Mutational analysis of a minibinder against a LysR-type protein

The target was an HTH lysR-type domain-containing protein from Neisseriaceae.

Target sequence: MDTYLSMKVFCQVVQSGSFTRAAELLGISIPMASKHVAHLEKTIQSQLLYRNNRHLKLTEQGEIYYRECVMALDILRQAENVVSAGTVKPSGILRVSLPLWFSCDIFANLIAEYRQQYPDVELILSLTNRRVDLNTDGEDLALRLSHQLPDNVIAKFLTRIPFYLVASPDYVARYGLPEHHEDLLKHEAILPSYTDLSQLVAQYQQQTVPLPMKGTLRSNNTQMIAALIRSGVGLGYMPAWLADVDLQAGRLIHILPDYQIEGVPLYVVYANRAFMNARTRSFIDFFAEKWKN

Starting binder sequence: SIVEEFVEEQLKEFKKRIKEFMKEKGISSKFAKRVAKIGYEAFKEWLEIFARQVKKNPKNLESRMKIARIVLEVFIEDAKEYLKKFA

All structures and effects on binding described here came from computational prediction, not from laboratory measurement.

The first variant, E77F, ranked about level with the starting design, which remained the parent (the best design so far). Binder Glu77, in helix 3, had no consistent contact with the target. The phenylalanine reached target Tyr4, but this aromatic contact alone brought no evident advantage.

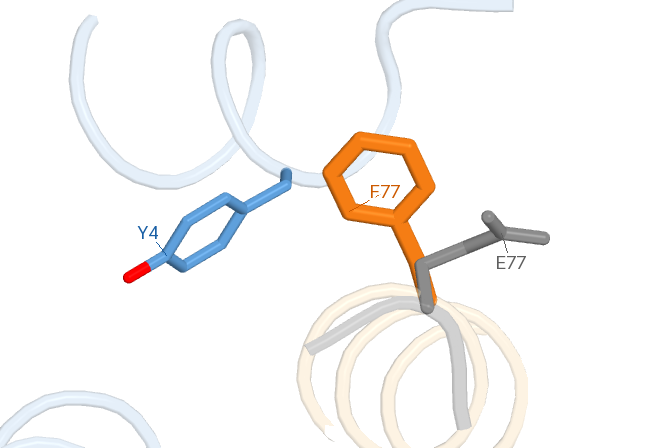
Mutation E77F beside target Tyr4, with the old side chain gray, the new one orange and the target blue. The close-ups each come from a single predicted structure, whose polar contacts are dashed; only those that persist from model to model count as bonds in the text.

R64P ranked far worse than the parent. Arg64, in binder helix 3, had rested against target Ile64 and formed a salt bridge with target Glu68, whereas the proline variant could not be placed reliably on the target. Proline lacks both the charge and a backbone amide hydrogen, so it probably disturbed the helix as well as removing the bridge.

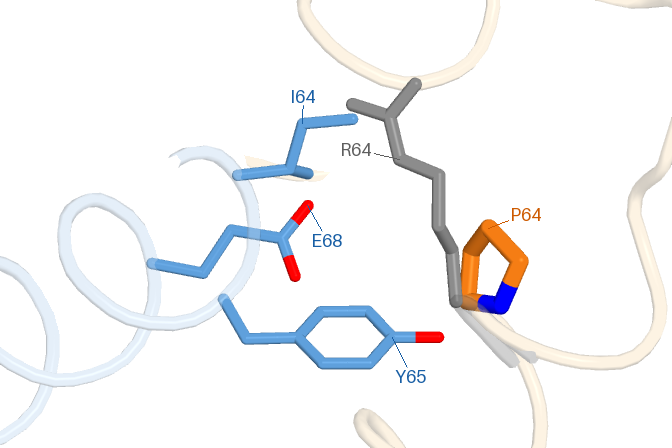
R64P laid onto the parent's pose, with target Ile64, Tyr65 and Glu68.

With I38Y, the design ranked far lower. Ile38, in binder helix 2, had lain against target Ala79 and Val83, while the tyrosine met Val82 and Val83. Among other shifts, binder Tyr82 gained a hydrogen bond to target Glu80. The large ring may have fitted the surface around Ala79 less well than a compact aliphatic side chain.

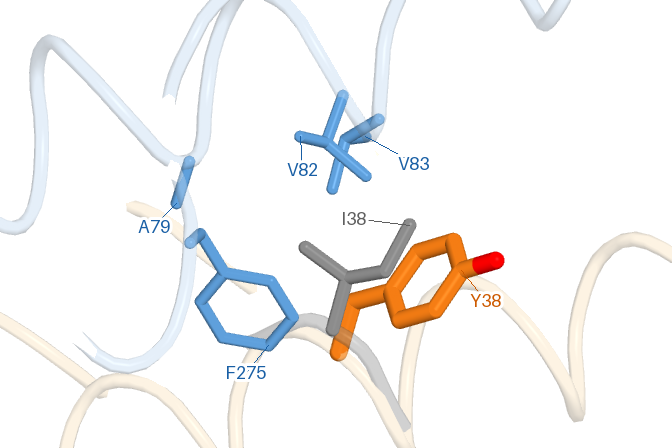
I38Y with target Ala79, Val82, Val83 and Phe275.

The combination E45L+N60T+R64I ranked far worse and yielded no dependable binding pose. Binder Glu45 had lacked a regular partner, but Asn60 had hydrogen-bonded to target Gln61 and Arg64 had paired with target Glu68. Losing these polar links was a plausible cause, although no single mutation could be held responsible.

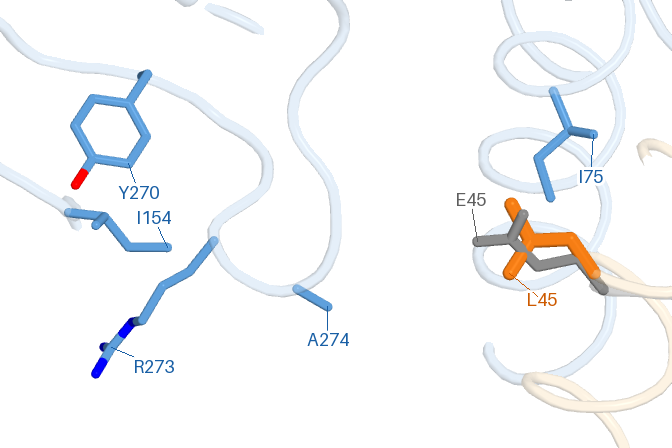
E45L with target Ile75, Ile154, Tyr270, Arg273 and Ala274.

Y82E left the ranking essentially unchanged and was not kept. Tyr82, in binder helix 3, had leaned on target Glu80 and Val83. The glutamate gave up that packing and put a negative charge near Glu80, while binder Ile70 gained contact with target Tyr65. The contacts did not explain why the like charges were tolerated.

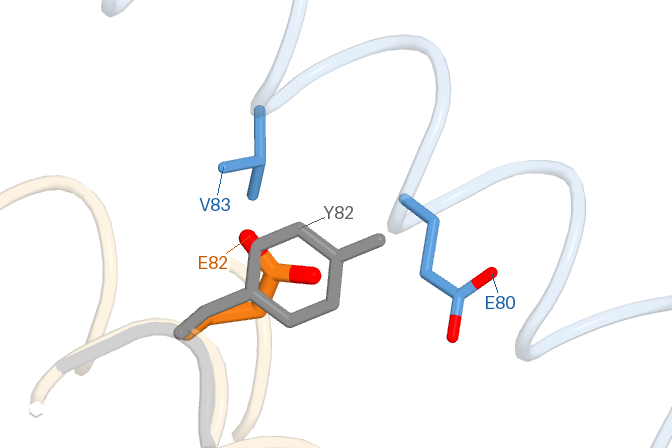
Y82E with target Glu80 and Val83, the old binder laid onto the new pose.

Variant I38Y+Q53M+I67M ranked lower than the parent. In binder helix 2, Tyr38 again exchanged target Ala79 for Val82, and Met53 lay against target Glu68 and Met71, where Gln53 had only grazed Glu68. In helix 3, Met67 kept the isoleucine's contact with target Tyr65 and added Ile44 and Cys69. The drop was smaller than with I38Y alone, suggesting that the methionines together offset part of its cost.

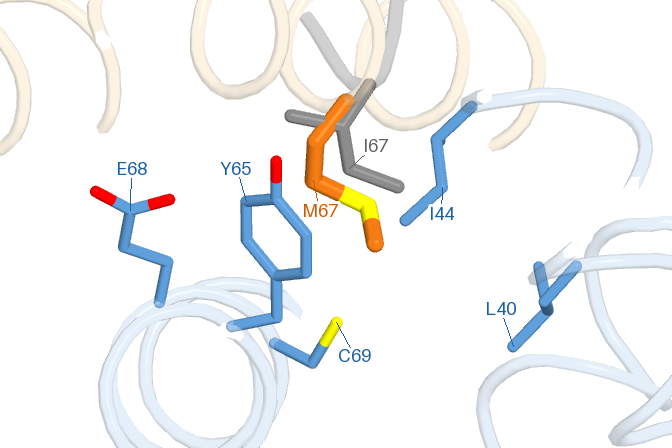
I67M among target Leu40, Ile44, Tyr65, Glu68 and Cys69.

R52Y ranked much the same, so the starting design was still the parent. Neither arginine nor tyrosine at this position in binder helix 2 engaged the target consistently, which probably explained why the swap mattered so little.

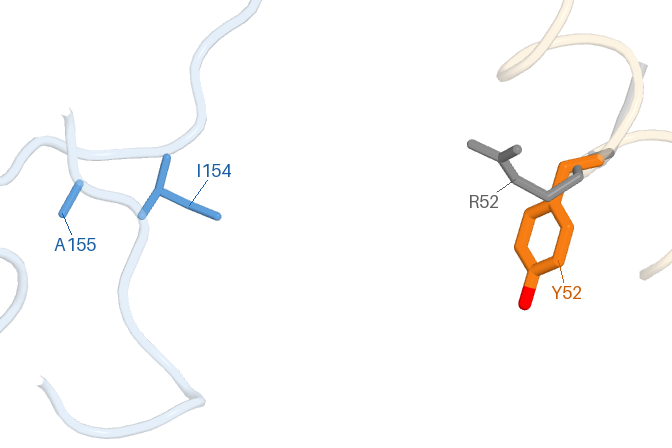
R52Y with target Ile154 and Ala155.

I49H ranked better and became the parent. Ile49, in binder helix 2, had touched target Met71. Histidine preserved that contact and added a hydrogen bond to target Glu68, and binder Ile38 also reached target Val82. A ring able both to pack and to donate a hydrogen bond appeared well suited to this boundary between nonpolar and acidic surface.

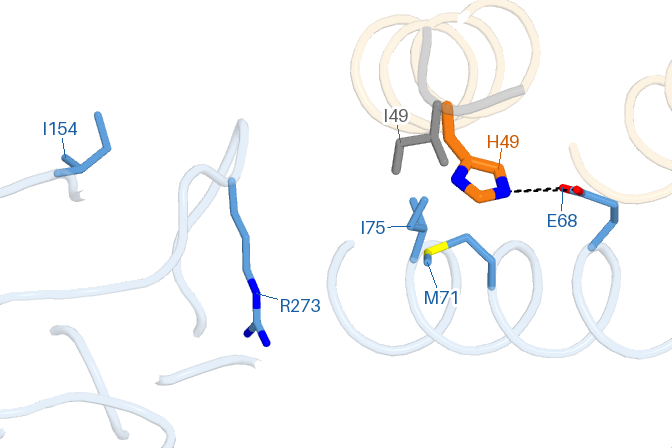
I49H with target Glu68, Met71, Ile75, Ile154 and Arg273.

Against this parent, R34L+H49S+V74L ranked far lower. In binder helix 2, Leu34 lost the arginine's marginal contact with target Val82 and Val83, and Ser49 still met target Met71 but made no hydrogen bond to Glu68. In helix 3, Leu74 kept the valine's contacts with target Tyr4 and Met7 but traded Thr3 for Leu76. Given the result for I49H, the lost hydrogen bond probably contributed, though the mutations were not separated.

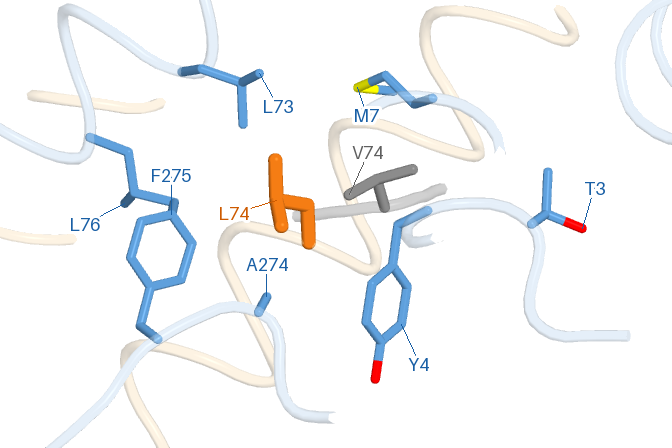
V74L with target residues including Thr3, Tyr4, Met7 and Leu76.

R64Q ranked on a par with the parent and was not carried forward. Binder Gln64 replaced the salt bridge to target Glu68 with a hydrogen bond and no longer touched target Ile64. A neutral polar partner for Glu68 thus seemed sufficient, something neither proline nor isoleucine could have supplied.

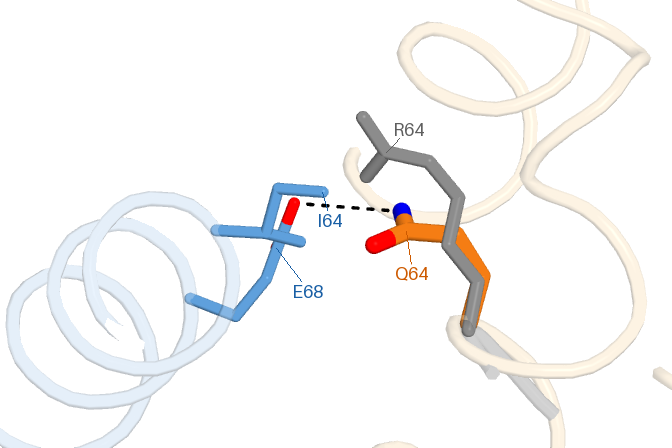
R64Q with target Ile64 and Glu68, the old binder laid onto the new pose.

Introducing S63F produced a variant that ranked higher, and it was adopted as the parent. Ser63, in binder helix 3, had hydrogen-bonded to target Gln61, whereas the phenylalanine settled among target Ile44, Gln61, Ile64 and Tyr65. Hydrogen bonds from binder Asn60 to target Gln61 and from binder Lys66 to target Gln45 also disappeared. Covering this largely nonpolar patch apparently outweighed the polar losses.

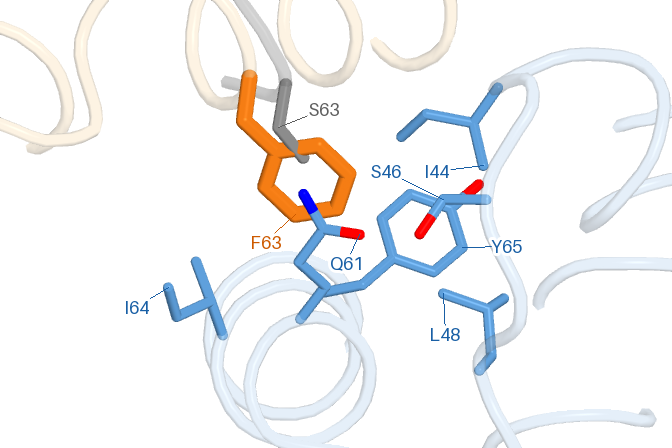
S63F with target residues including Ile44, Gln61, Ile64 and Tyr65.

Q53Y made no appreciable difference to the ranking, and the parent stood. Binder Gln53 had only brushed target Glu68, and the tyrosine found no lasting partner, so there was probably little to lose in the exchange.

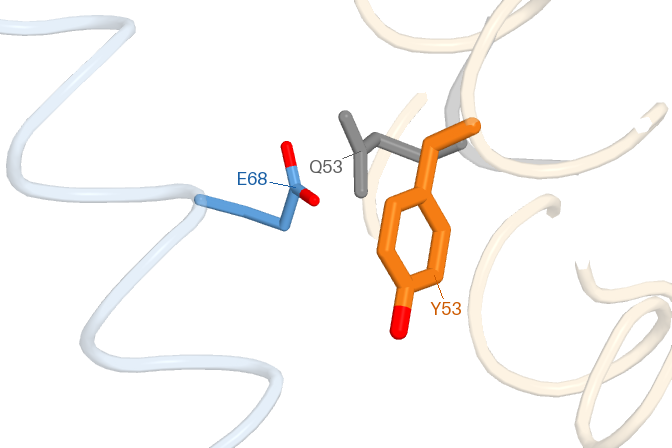
Q53Y with target Glu68.

The V74F variant ranked worse. Binder Val74 had sat against target Thr3, Tyr4 and Met7. Phenylalanine left Thr3 and extended to Ala72, Leu73 and Leu76, while binder Phe31 and Tyr82 lost contact with target Thr87 and Glu80, respectively. The extra bulk may have displaced the binder, a reading consistent with the earlier variant containing Leu74.

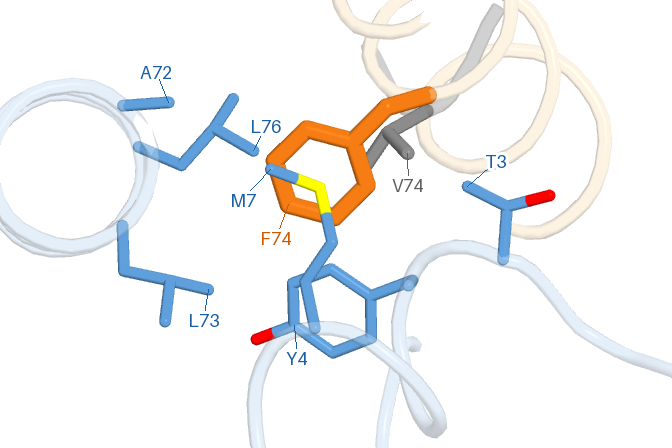
V74F among target Thr3, Tyr4, Met7, Ala72, Leu73 and Leu76.

E45R+F75R+D78Y ranked about equal to the parent and was not retained. In binder helix 2, Arg45 touched target Ile75, as Glu45 did in this parent, and added a hydrogen bond to target Gln78. In helix 3, Arg75 gave up the phenylalanine's packing against target Ala72, Ile75 and Leu76 for a hydrogen bond to the Ala72 backbone. Binder Tyr78 replaced an aspartate that had lain near the like charge of target Glu80, and it hydrogen-bonded to that residue and to the backbone of target Ala274. The gains may have cancelled against the lost hydrophobic packing.

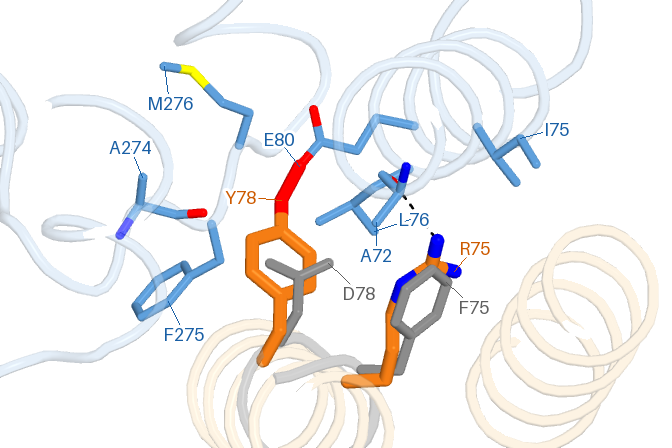
D78Y and F75R with target residues including Ala72, Leu76, Glu80 and Ala274, the old binder laid onto the new pose.

F31E+E45K+N60Q ranked neither clearly higher nor lower, leaving the parent in place. In binder helix 2, Glu31 lost the phenylalanine's contacts with target Gly86 and Thr87, while Lys45 stayed against target Ile75 and gained a hydrogen bond to Gln78. In the binder loop, Gln60 touched target Ile64, as Asn60 had. Either these changes were all minor or their effects balanced.

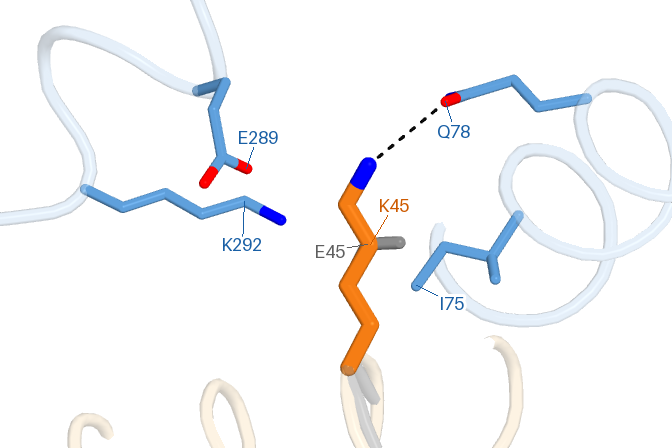
E45K with target Ile75, Gln78, Glu289 and Lys292, the old binder laid onto the new pose.

E41I+E77F+D78V ranked better than the parent and replaced it. Binder Glu41, in helix 2, and Glu77 had made no persistent contacts, but Ile41 reached target Ala274 and Phe275, and Phe77 lay against target Asp2 and Tyr4. Binder Val78 kept the aspartate's contacts with target Tyr4 and Leu76 without placing a negative charge near Glu80. Binder Ile38 and Glu45 also engaged the target loop from Arg273 to Phe275. Because E77F alone had been neutral in the starting design, the loop contacts and relief of repulsion were the likelier causes, though neither was isolated.

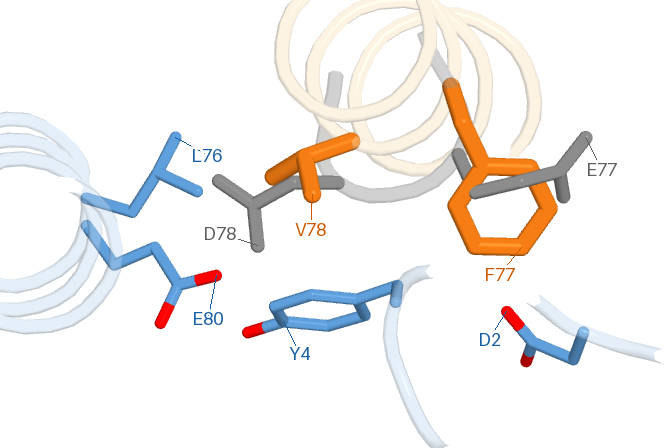
D78V and E77F with target Asp2, Tyr4, Leu76 and Glu80.

This last variant was the best overall. It carried E41I+I49H+S63F+E77F+D78V, ranked far better than the starting design and had a confidently predicted interface.

Final binder sequence: SIVEEFVEEQLKEFKKRIKEFMKEKGISSKFAKRVAKIGYIAFKEWLEHFARQVKKNPKNLEFRMKIARIVLEVFIFVAKEYLKKFA

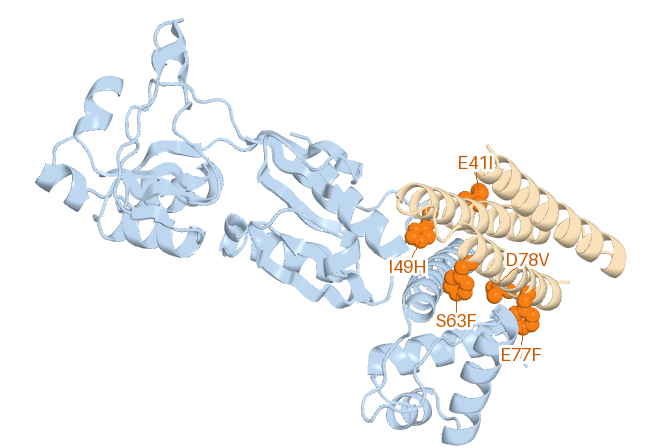
The final complex, with the target pale blue, the binder pale orange and side chains that differ from the start as orange spheres.

Overall, the predictions favored a binder whose helices 2 and 3 presented a mostly hydrophobic face to the target's helices. Binder Trp46, Val71 and Phe75 covered the region around target Ala72, although none was mutated alone, and Ile67 and Ile70 extended this face toward target Tyr65 and Ile44. The clearest predicted gains in binding came from an aromatic ring at binder position 63 and from histidine at 49, which combined packing with a hydrogen bond to target Glu68. That glutamate also appeared to need a polar partner at binder position 64, with arginine and glutamine serving about equally. Nonpolar residues at binder positions 41, 77 and 78 were favored as a group.

The predictions argued against proline at binder position 64 and against large rings at 38 and 74, where compact, branched isoleucine and valine ranked higher. Tyrosine at the peripheral binder positions 52 and 53 offered no advantage. A side chain's fit to the local shape and polarity seemed to matter more than how much of the target it reached.